Our starting design is an 82-residue helical minibinder that lays its first and third helices against a helix and adjoining loop of the target, MazG nucleotide pyrophosphohydrolase.

Target sequence: MSRVSEFNDEYGLELDPERRMLDLESETGELAKELLEASDYGTREVETTPELVAEFGDVYYALLSLAAECGIDPEGSLEASLAKYRERLDASGSAGSS

Starting design: MTERQKLIEEIFAKRRQLYDVVEAMMDQDDTDPNSPLGRRGLELKAELRRMLAQLPSGPAKRITSAAVEGLISFFDRWLRKR

Predicted structure:
């Protein structure tokens, strides 16, 4: 089905959703660390480093793996969130940035 | 290099230890806060929060705290499955 689901099947990397969530927490922590380093611990604007890009990929893999284990369609879920944010912006002019 | 940077590095290293404890607890289906792993997890949680409190306010503290509290929340939820 997804590239990530196929990769996990091929290499025997199936994990239940709780293990996928733990992996995602681990990877988001690593992303936070790379972001701190890319911004010299908040003293300057973030510079996109190869390490930050690589860790983003690990987070993305972990998130898509969780979605696969939960039977979530990532694109559909994203579109629903964007529609929600657009509605907030139309009503108040604010959706929360980032 | 700086004291803040060293503390942040130490926090992330300690966070890794909590991750390892939680992973081991899940491997053993251990949800007992009084098991050897459960007690170590609670000890790491308390230490992590104490170390976070030492960070000065600002973006670095906010980012570091988010990473740590996400894992702590997972650990707390795992214990509540007992």
């Amino acid at each position: 089905m997804s590239r990530v689901s196929e990769f996990n099947d091929e290499y025997g990397l199936e994990l239940d959703p709780e293990r996928r969530m733990l992996d995602l927490e681990s990877e988001t922590g690593e992303l936070a660390k790379e972001l701190l380093e890319a911004s010299d611990y908040g003293t300057r604007e973030v510079e996109t480093t190869p390490e930050l890009v690589a860790e983003f990929g690990d987070v993305y893999y972990a998130l898509l793996s969780l979605a696969a284990e939960c039977g979530i369609d990532p694109e559909g879920s994203l579109e629903a969130s964007l529609a929600k944010y657009r509605e907030r912006l139309d009503a108040s002019g604010s959706a929360g940035s980032s | 290099m700086t004291e803040r940077q060293k503390l942040i590095e130490e926090i992330f290293a300690k966070r890794r230890q909590l991750y390892d404890v939680v992973e081991a607890m899940m491997d053993q289906d251990d949800t007992d806060p009084n098991s050897p792993l459960g007690r170590r997890g609670l000890e790491l949680k308390a230490e992590l929060r104490r170390m976070l409190a030492q960070l000065p306010s600002g973006p670095a503290k906010r980012i570091t705290s988010a990473a740590v509290e996400g894992l702590i929340s997972f650990f707390d939820r795992w214990l509540r499955k007992r």

Binder helix 1 runs from the target's loop residue Y41, past K33 and E30, to L22 and R19. Helix 3 adds nonpolar contacts through I63 and F74, and a salt bridge through K81. All structures and binding outcomes here are computed, not measured. Each trial is compared with the reference, the best design so far.

Trial 1 makes the replacements Y19F/E23I/K81A. Binder Y19 rests against target L22 and S26 and hydrogen-bonds to D23. Binder E23 touches target L22 near the like-charged D23, and binder K81 pairs with target E18. Claim: this variant is a better binder than the reference. Agree or disagree?

Prediction: Disagree; it is expected to bind worse. F19 and I23 keep their packing, but the hydrogen bond and salt bridge vanish, and binder M26 leaves target L22. The lost polar contacts may be responsible, though no single replacement can be blamed.

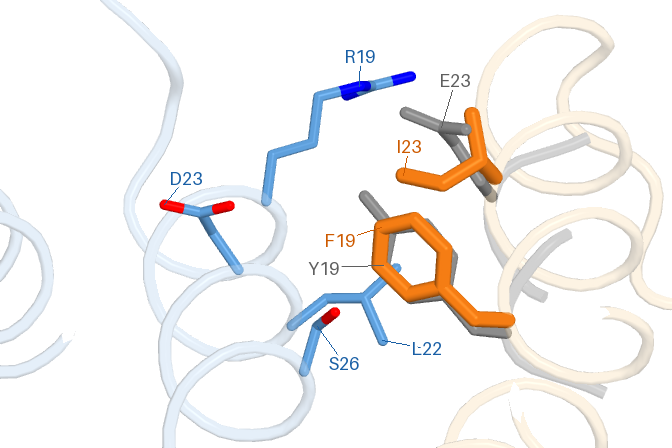
Y19F and E23I beside target R19, L22, D23 and S26, with old side chains gray, new ones orange and target residues blue. The close-ups each come from a single predicted structure, whose polar contacts are dashed; only those that persist from model to model count as bonds in the text.

Trial 2 is F12W, in helix 1, where the phenylalanine lies against target A32, K33 and L36. Does this variant retain less affinity than the reference?

Prediction: Yes, it is modelled to retain less. Tryptophan keeps those neighbours and adds target G29, so the contacts do not explain the loss. Perhaps the larger ring fits awkwardly against the helix.

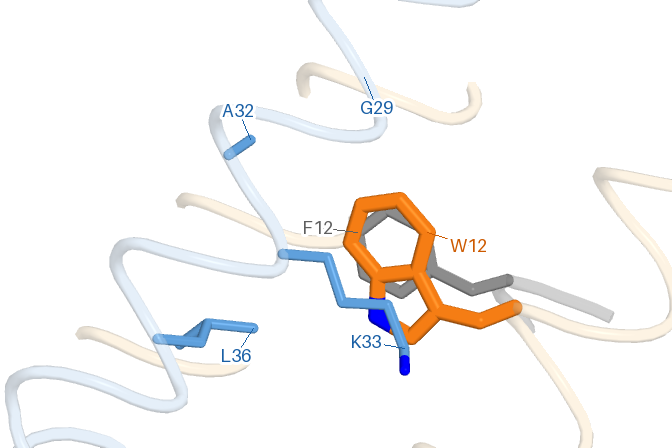
F12W with target G29, A32, K33 and L36.

Trial 3 is E9Q. This helix 1 glutamate forms a salt bridge with target K33 and a hydrogen bond with Y41, but sits near the negative E37. Does the replacement impair binding?

Prediction: No; computed binding is left intact. Glutamine only grazes target Y41, and losing attraction and repulsion together may cancel out. The starting design remains the reference.

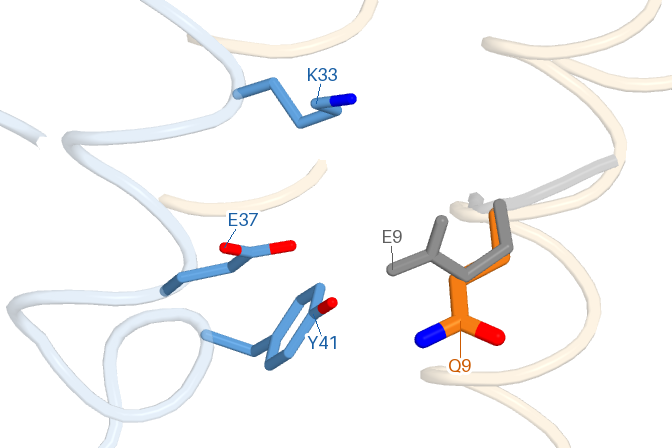
E9Q with target K33, E37 and Y41.

Trial 4 is E23A, shortening the helix 1 glutamate that touches target L22 close to D23. Claim: this variant binds better than the reference. Agree or disagree?

Prediction: Agree, it is predicted to bind better, and E23A is carried forward. Alanine only brushes target R19 and L22. Binder Y19 now leans on target D23 and binder R15 bonds to the backbone of target S26, while binder E9 loses its bond to target Y41 and F12 its contact with L36. Relief of charge repulsion is a plausible reason for the gain.

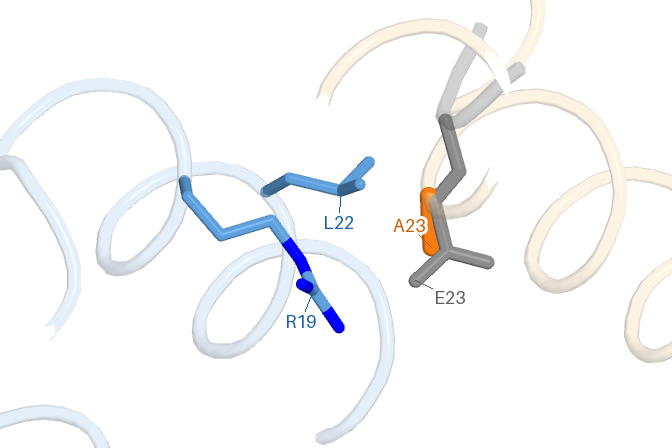
E23A with target R19 and L22.

Trial 5 is L71M, in helix 3, where leucine scarcely reaches target L22 and E25. Does this variant retain less affinity than the reference?

Prediction: No, it is expected to hold more, and L71M joins the reference. Methionine settles against target L22, E25 and S26. Its longer, unbranched chain probably fills space that leucine leaves open.

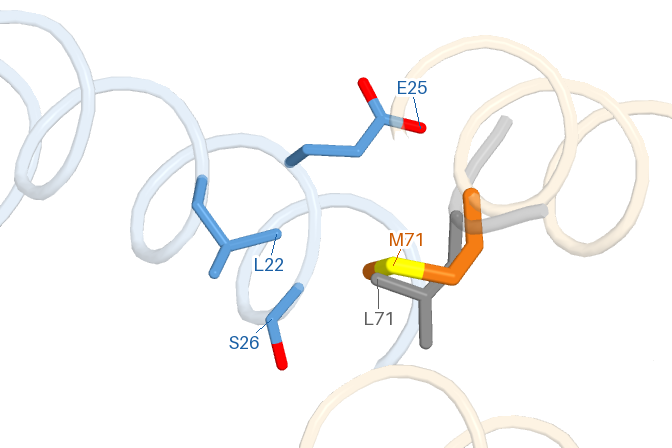
L71M with target L22, E25 and S26.

Trial 6 is Q5E/E9Q/P59Y. Binder Q5 hydrogen-bonds to target D40 and touches Y41, binder E9 lies near target K33 and E37, and P59 in helix 3 has no lasting contact. Do these replacements impair binding?

Prediction: No, they improve modelled binding, and all three are kept. Y59 reaches target L36 and G42, and Q9 gives up the salt bridge but hydrogen-bonds to target E37. E5 still touches target Y41, although its charge now lies near D40. The tyrosine's added surface is a tempting explanation, but its effect is not isolated.

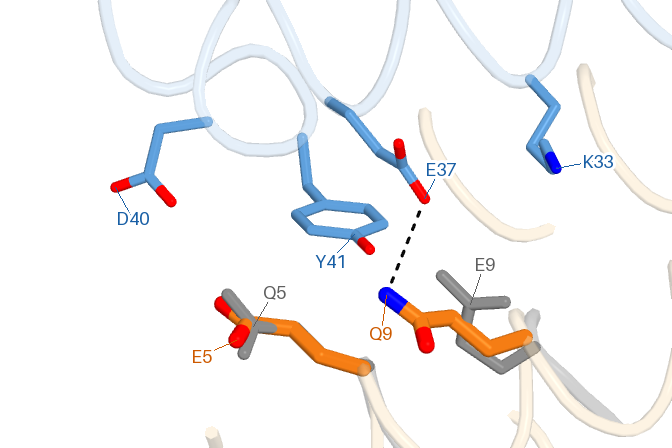
Q5E and E9Q with target K33, E37, D40 and Y41.

Trial 7 is E10A/V22T/R50A. Binder V22, in helix 1, touches target L22, while E10 in the same helix and R50 in helix 2 have no regular target partner. Claim: this variant binds better than the reference. Agree or disagree?

Prediction: Disagree; it is computed to be about equal and is not adopted. Threonine, similar in shape to valine, keeps the L22 contact, and the alanines stay out of the interface. Binder F74 gains a contact with target E18, to no evident benefit.

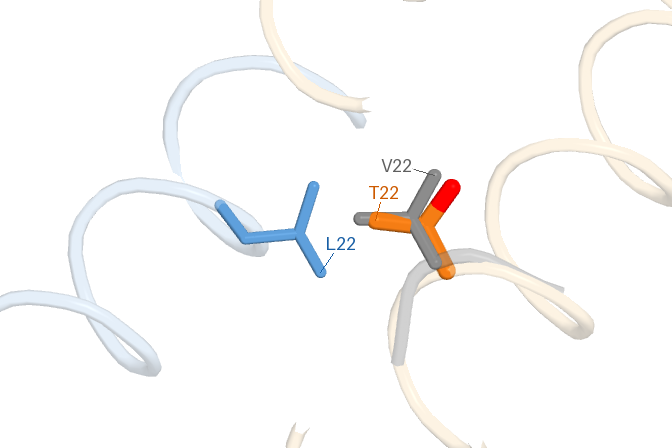
V22T with target L22.

Trial 8 is V22T/E43A/R50A, combining the same replacement opposite target L22 with two at helix 2 positions that do not engage the target. Does this variant retain less affinity?

Prediction: No, predicted affinity is about the same, and the reference stands. T22 still meets L22, and binder R15 gains a salt bridge to target E25. The two helix 2 charges appear dispensable for binding in this model.

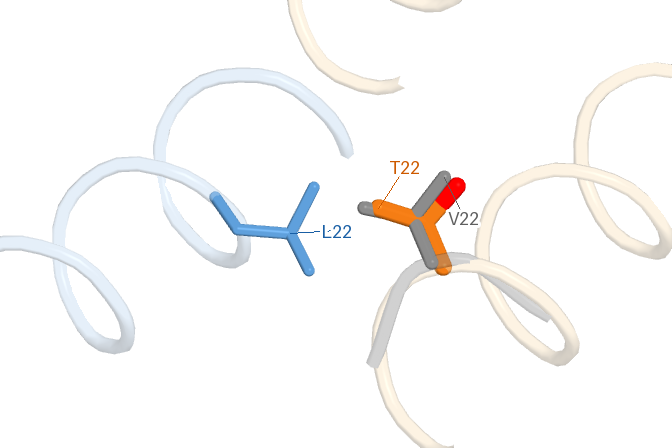
V22T beside target L22.

Trial 9 is R15Q. This helix 1 arginine hydrogen-bonds to the backbone of target E25 and S26 and lies over G29. Does the replacement impair binding?

Prediction: Yes, modelled binding is impaired, so R15 stays. Glutamine loses both backbone bonds and only skims G29. It probably lacks the reach, and it also gives up a positive charge suited to this acidic stretch.

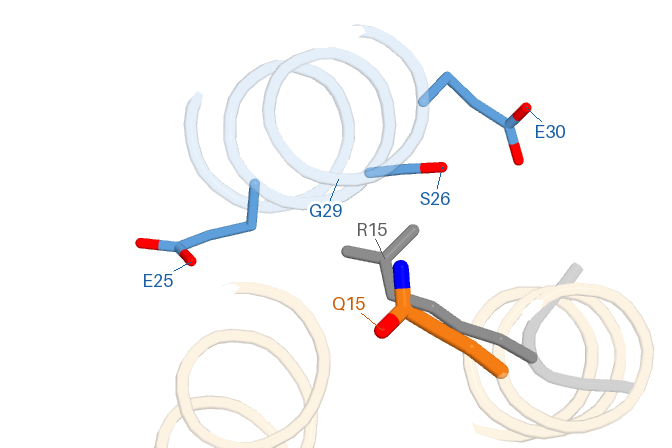
R15Q with target E25, S26, G29 and E30.

Trial 10 is V22T/P56D/S65T. Binder V22 contacts target L22, whereas P56 in a loop and S65 in helix 3 make no consistent target contact. Claim: this variant binds better than the reference. Agree or disagree?

Prediction: Disagree; expected binding is about equal, and nothing is carried forward. T22 preserves the contact, and neither D56 nor T65 finds a partner. Binder F12 picks up target L36 and R15 pairs with target E25, apparently to little effect.

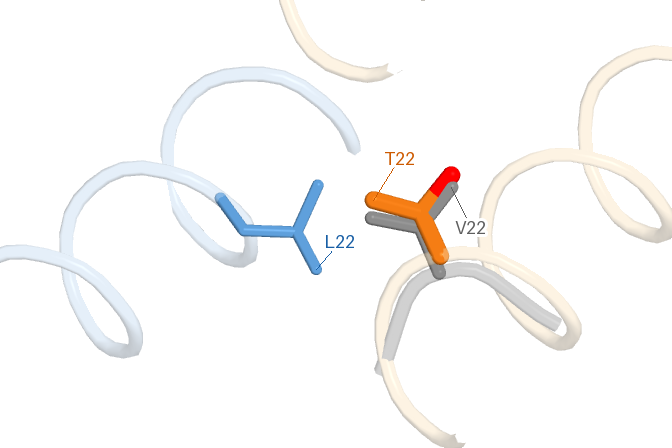
V22T next to target L22.

Trial 11 is R16K, at the helix 1 arginine that forms a salt bridge with target E30. Does this variant retain less affinity?

Prediction: No, it is computed to retain about as much, and the reference keeps R16. Lysine makes only glancing contact with E30, while binder R15 pairs with target E25. Either that compensates or the original bridge contributes little.

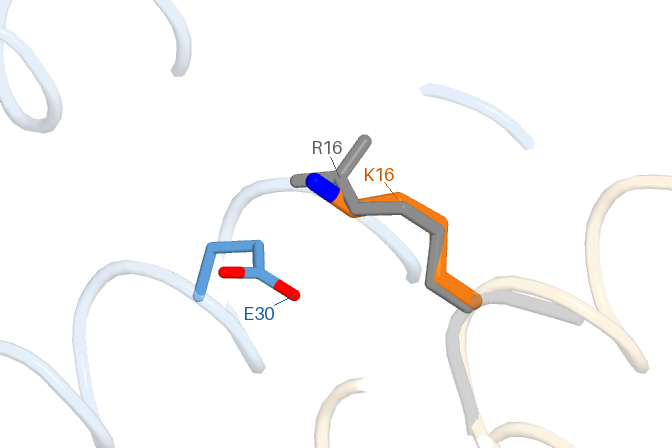
R16K with target E30.

Trial 12 takes V22T alone, at the valine facing target L22. Does it impair binding?

Prediction: No; predicted binding is left intact, and the reference is unchanged. Threonine holds the same contact, and binder F74 again reaches target E18. A small branched side chain seems sufficient here, with or without a hydroxyl.

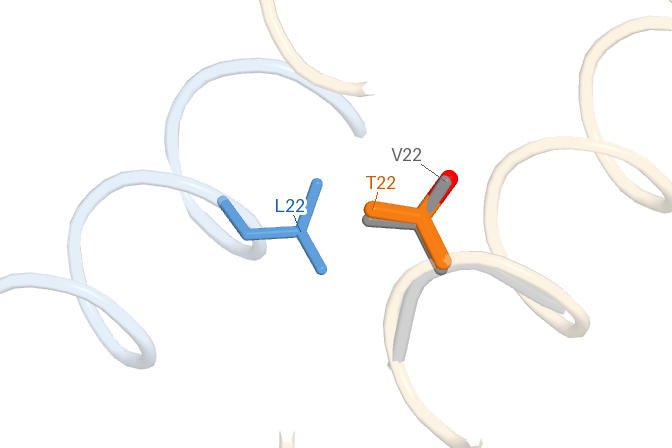
V22T shown with target L22.

Trial 13 takes S65T alone, at a helix 3 serine with no stable target contact. Claim: this variant binds better than the reference. Agree or disagree?

Prediction: Disagree; it is modelled as about equal and is set aside. Threonine gains no contact, so its extra methyl group presumably has nothing on the target to meet.

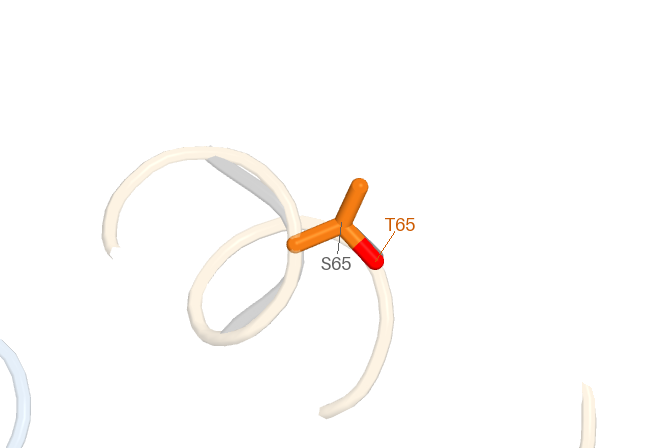
S65T, with no target residue close enough to be drawn.

Trial 14 is M26N. This helix 1 methionine spreads across target E18, R19 and L22. Does the variant retain less affinity?

Prediction: Yes, it is expected to retain less, so M26 stays. Of those three neighbours, asparagine keeps only R19. A short polar group is probably a poor cover for the leucine and the hydrocarbon stems of the charged residues.

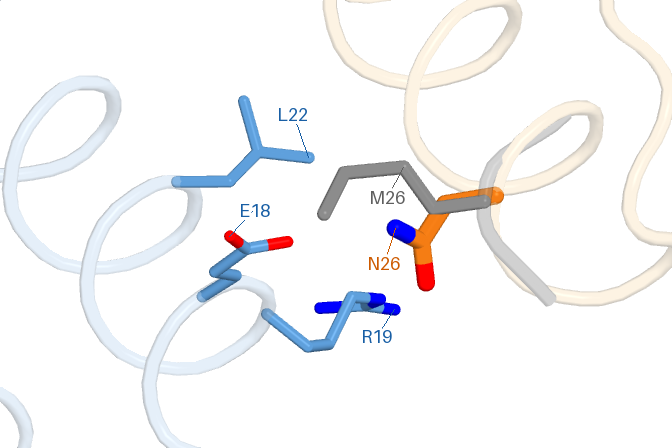
M26N with target E18, R19 and L22.

Trial 15 is I8V/R15E/K81S. In helix 1, I8 rests against target Y41 and R15 bonds to the target backbone at E25 and S26. In helix 3, K81 pairs with target E18. Do these replacements impair binding?

Prediction: Yes, computed binding is impaired, and the reference holds. V8 still touches Y41, but E15 and S81 lose their partners. Given the R15Q result, placing an acid near target E25 and E30 is a likely contributor, though the other replacements may share the cost.

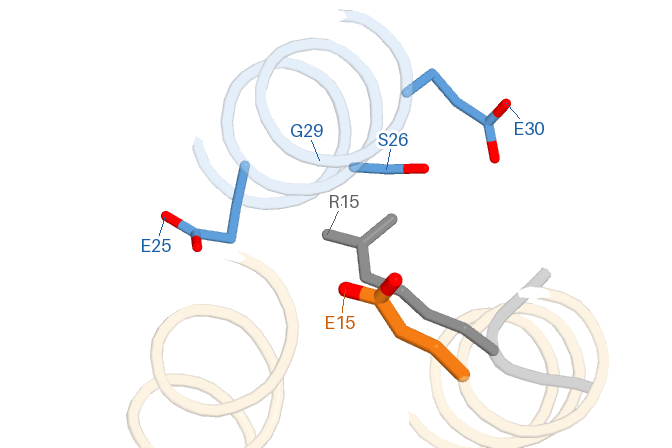
R15E with target E25, S26, G29 and E30.

Trial 16 takes E10A alone, at a helix 1 glutamate without a persistent target contact. Claim: this variant binds better than the reference. Agree or disagree?

Prediction: Disagree; predicted binding is about equal, and E10 remains. Alanine finds no partner either. The hydrogen bond from binder Q9 to target E37 disappears, suggesting that it matters little.

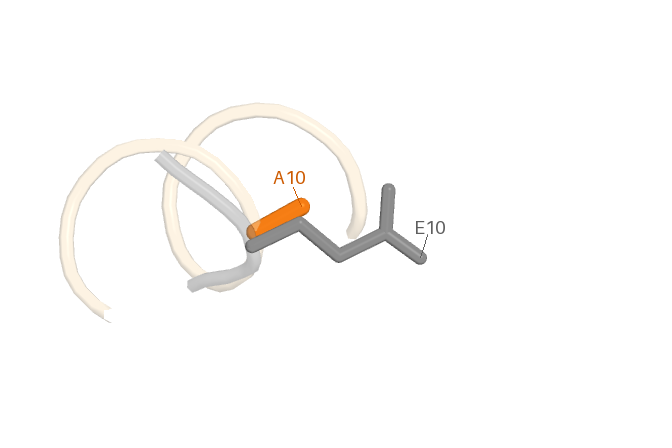
E10A, with no target residue near enough to be drawn.

Trial 17 is E5Q/A23E/Y59P, restoring three starting residues. Binder E5 touches target Y41 near D40, A23 brushes target R19 and L22, and Y59 lies against target L36 and G42. Does this variant retain less affinity?

Prediction: Yes, it is modelled to retain far less, and it is discarded. Q5 regains its hydrogen bond to D40, but P59 loses the tyrosine's contacts, E23 hardly reaches L22, and binder Y19 no longer leans on target D23. Lost packing and the returning acid probably outweigh the recovered bond, although their shares cannot be separated.

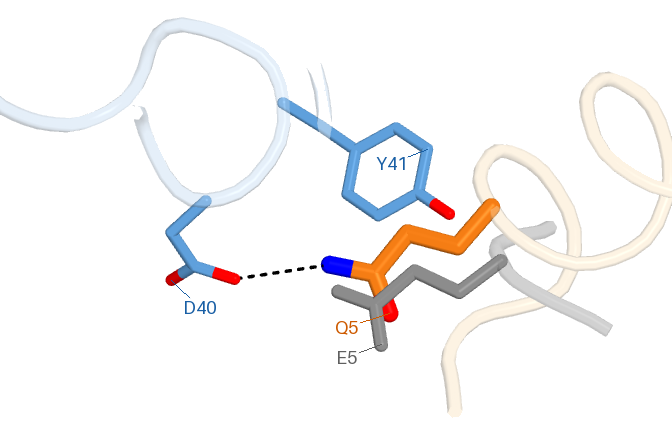
E5Q with target D40 and Y41.

The best design overall is the reference established in trial 6, carrying Q5E/E9Q/E23A/P59Y/L71M. It is predicted to bind far better than the start, and its interface is modelled with confidence.

Final design: MTEREKLIQEIFAKRRQLYDVVAAMMDQDDTDPNSPLGRRGLELKAELRRMLAQLPSGYAKRITSAAVEGMISFFDRWLRKR

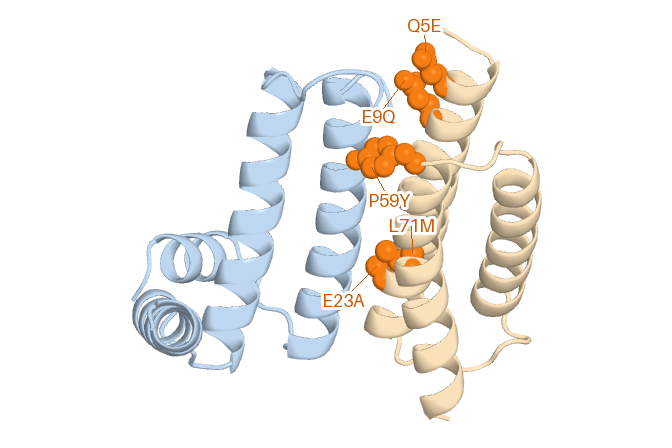
The whole final complex, with the target pale blue, the binder pale orange and side chains that differ from the start as orange spheres.

So what does this target want from a binder? The predictions favor arginine at binder position 15 to reach the target backbone at E25 and S26, and long, flexible nonpolar side chains at 26 and 71 to surround target L22. They prefer alanine to glutamate at 23, and phenylalanine to tryptophan at 12. With support only from combined replacements, they also favor tyrosine at 59 against target L36 and G42, tyrosine at 19 bonded to target D23, and lysine at 81 paired with target E18. Binder D27, I63 and F74 also line the interface, but their importance is untested.

The predictions tolerate threonine at binder position 22 and lysine at 16, and show no gain from the replacements tried away from the interface. They argue against a short polar residue at 26, an acid at 23, and a shorter neutral or acidic side chain in place of the arginine at 15.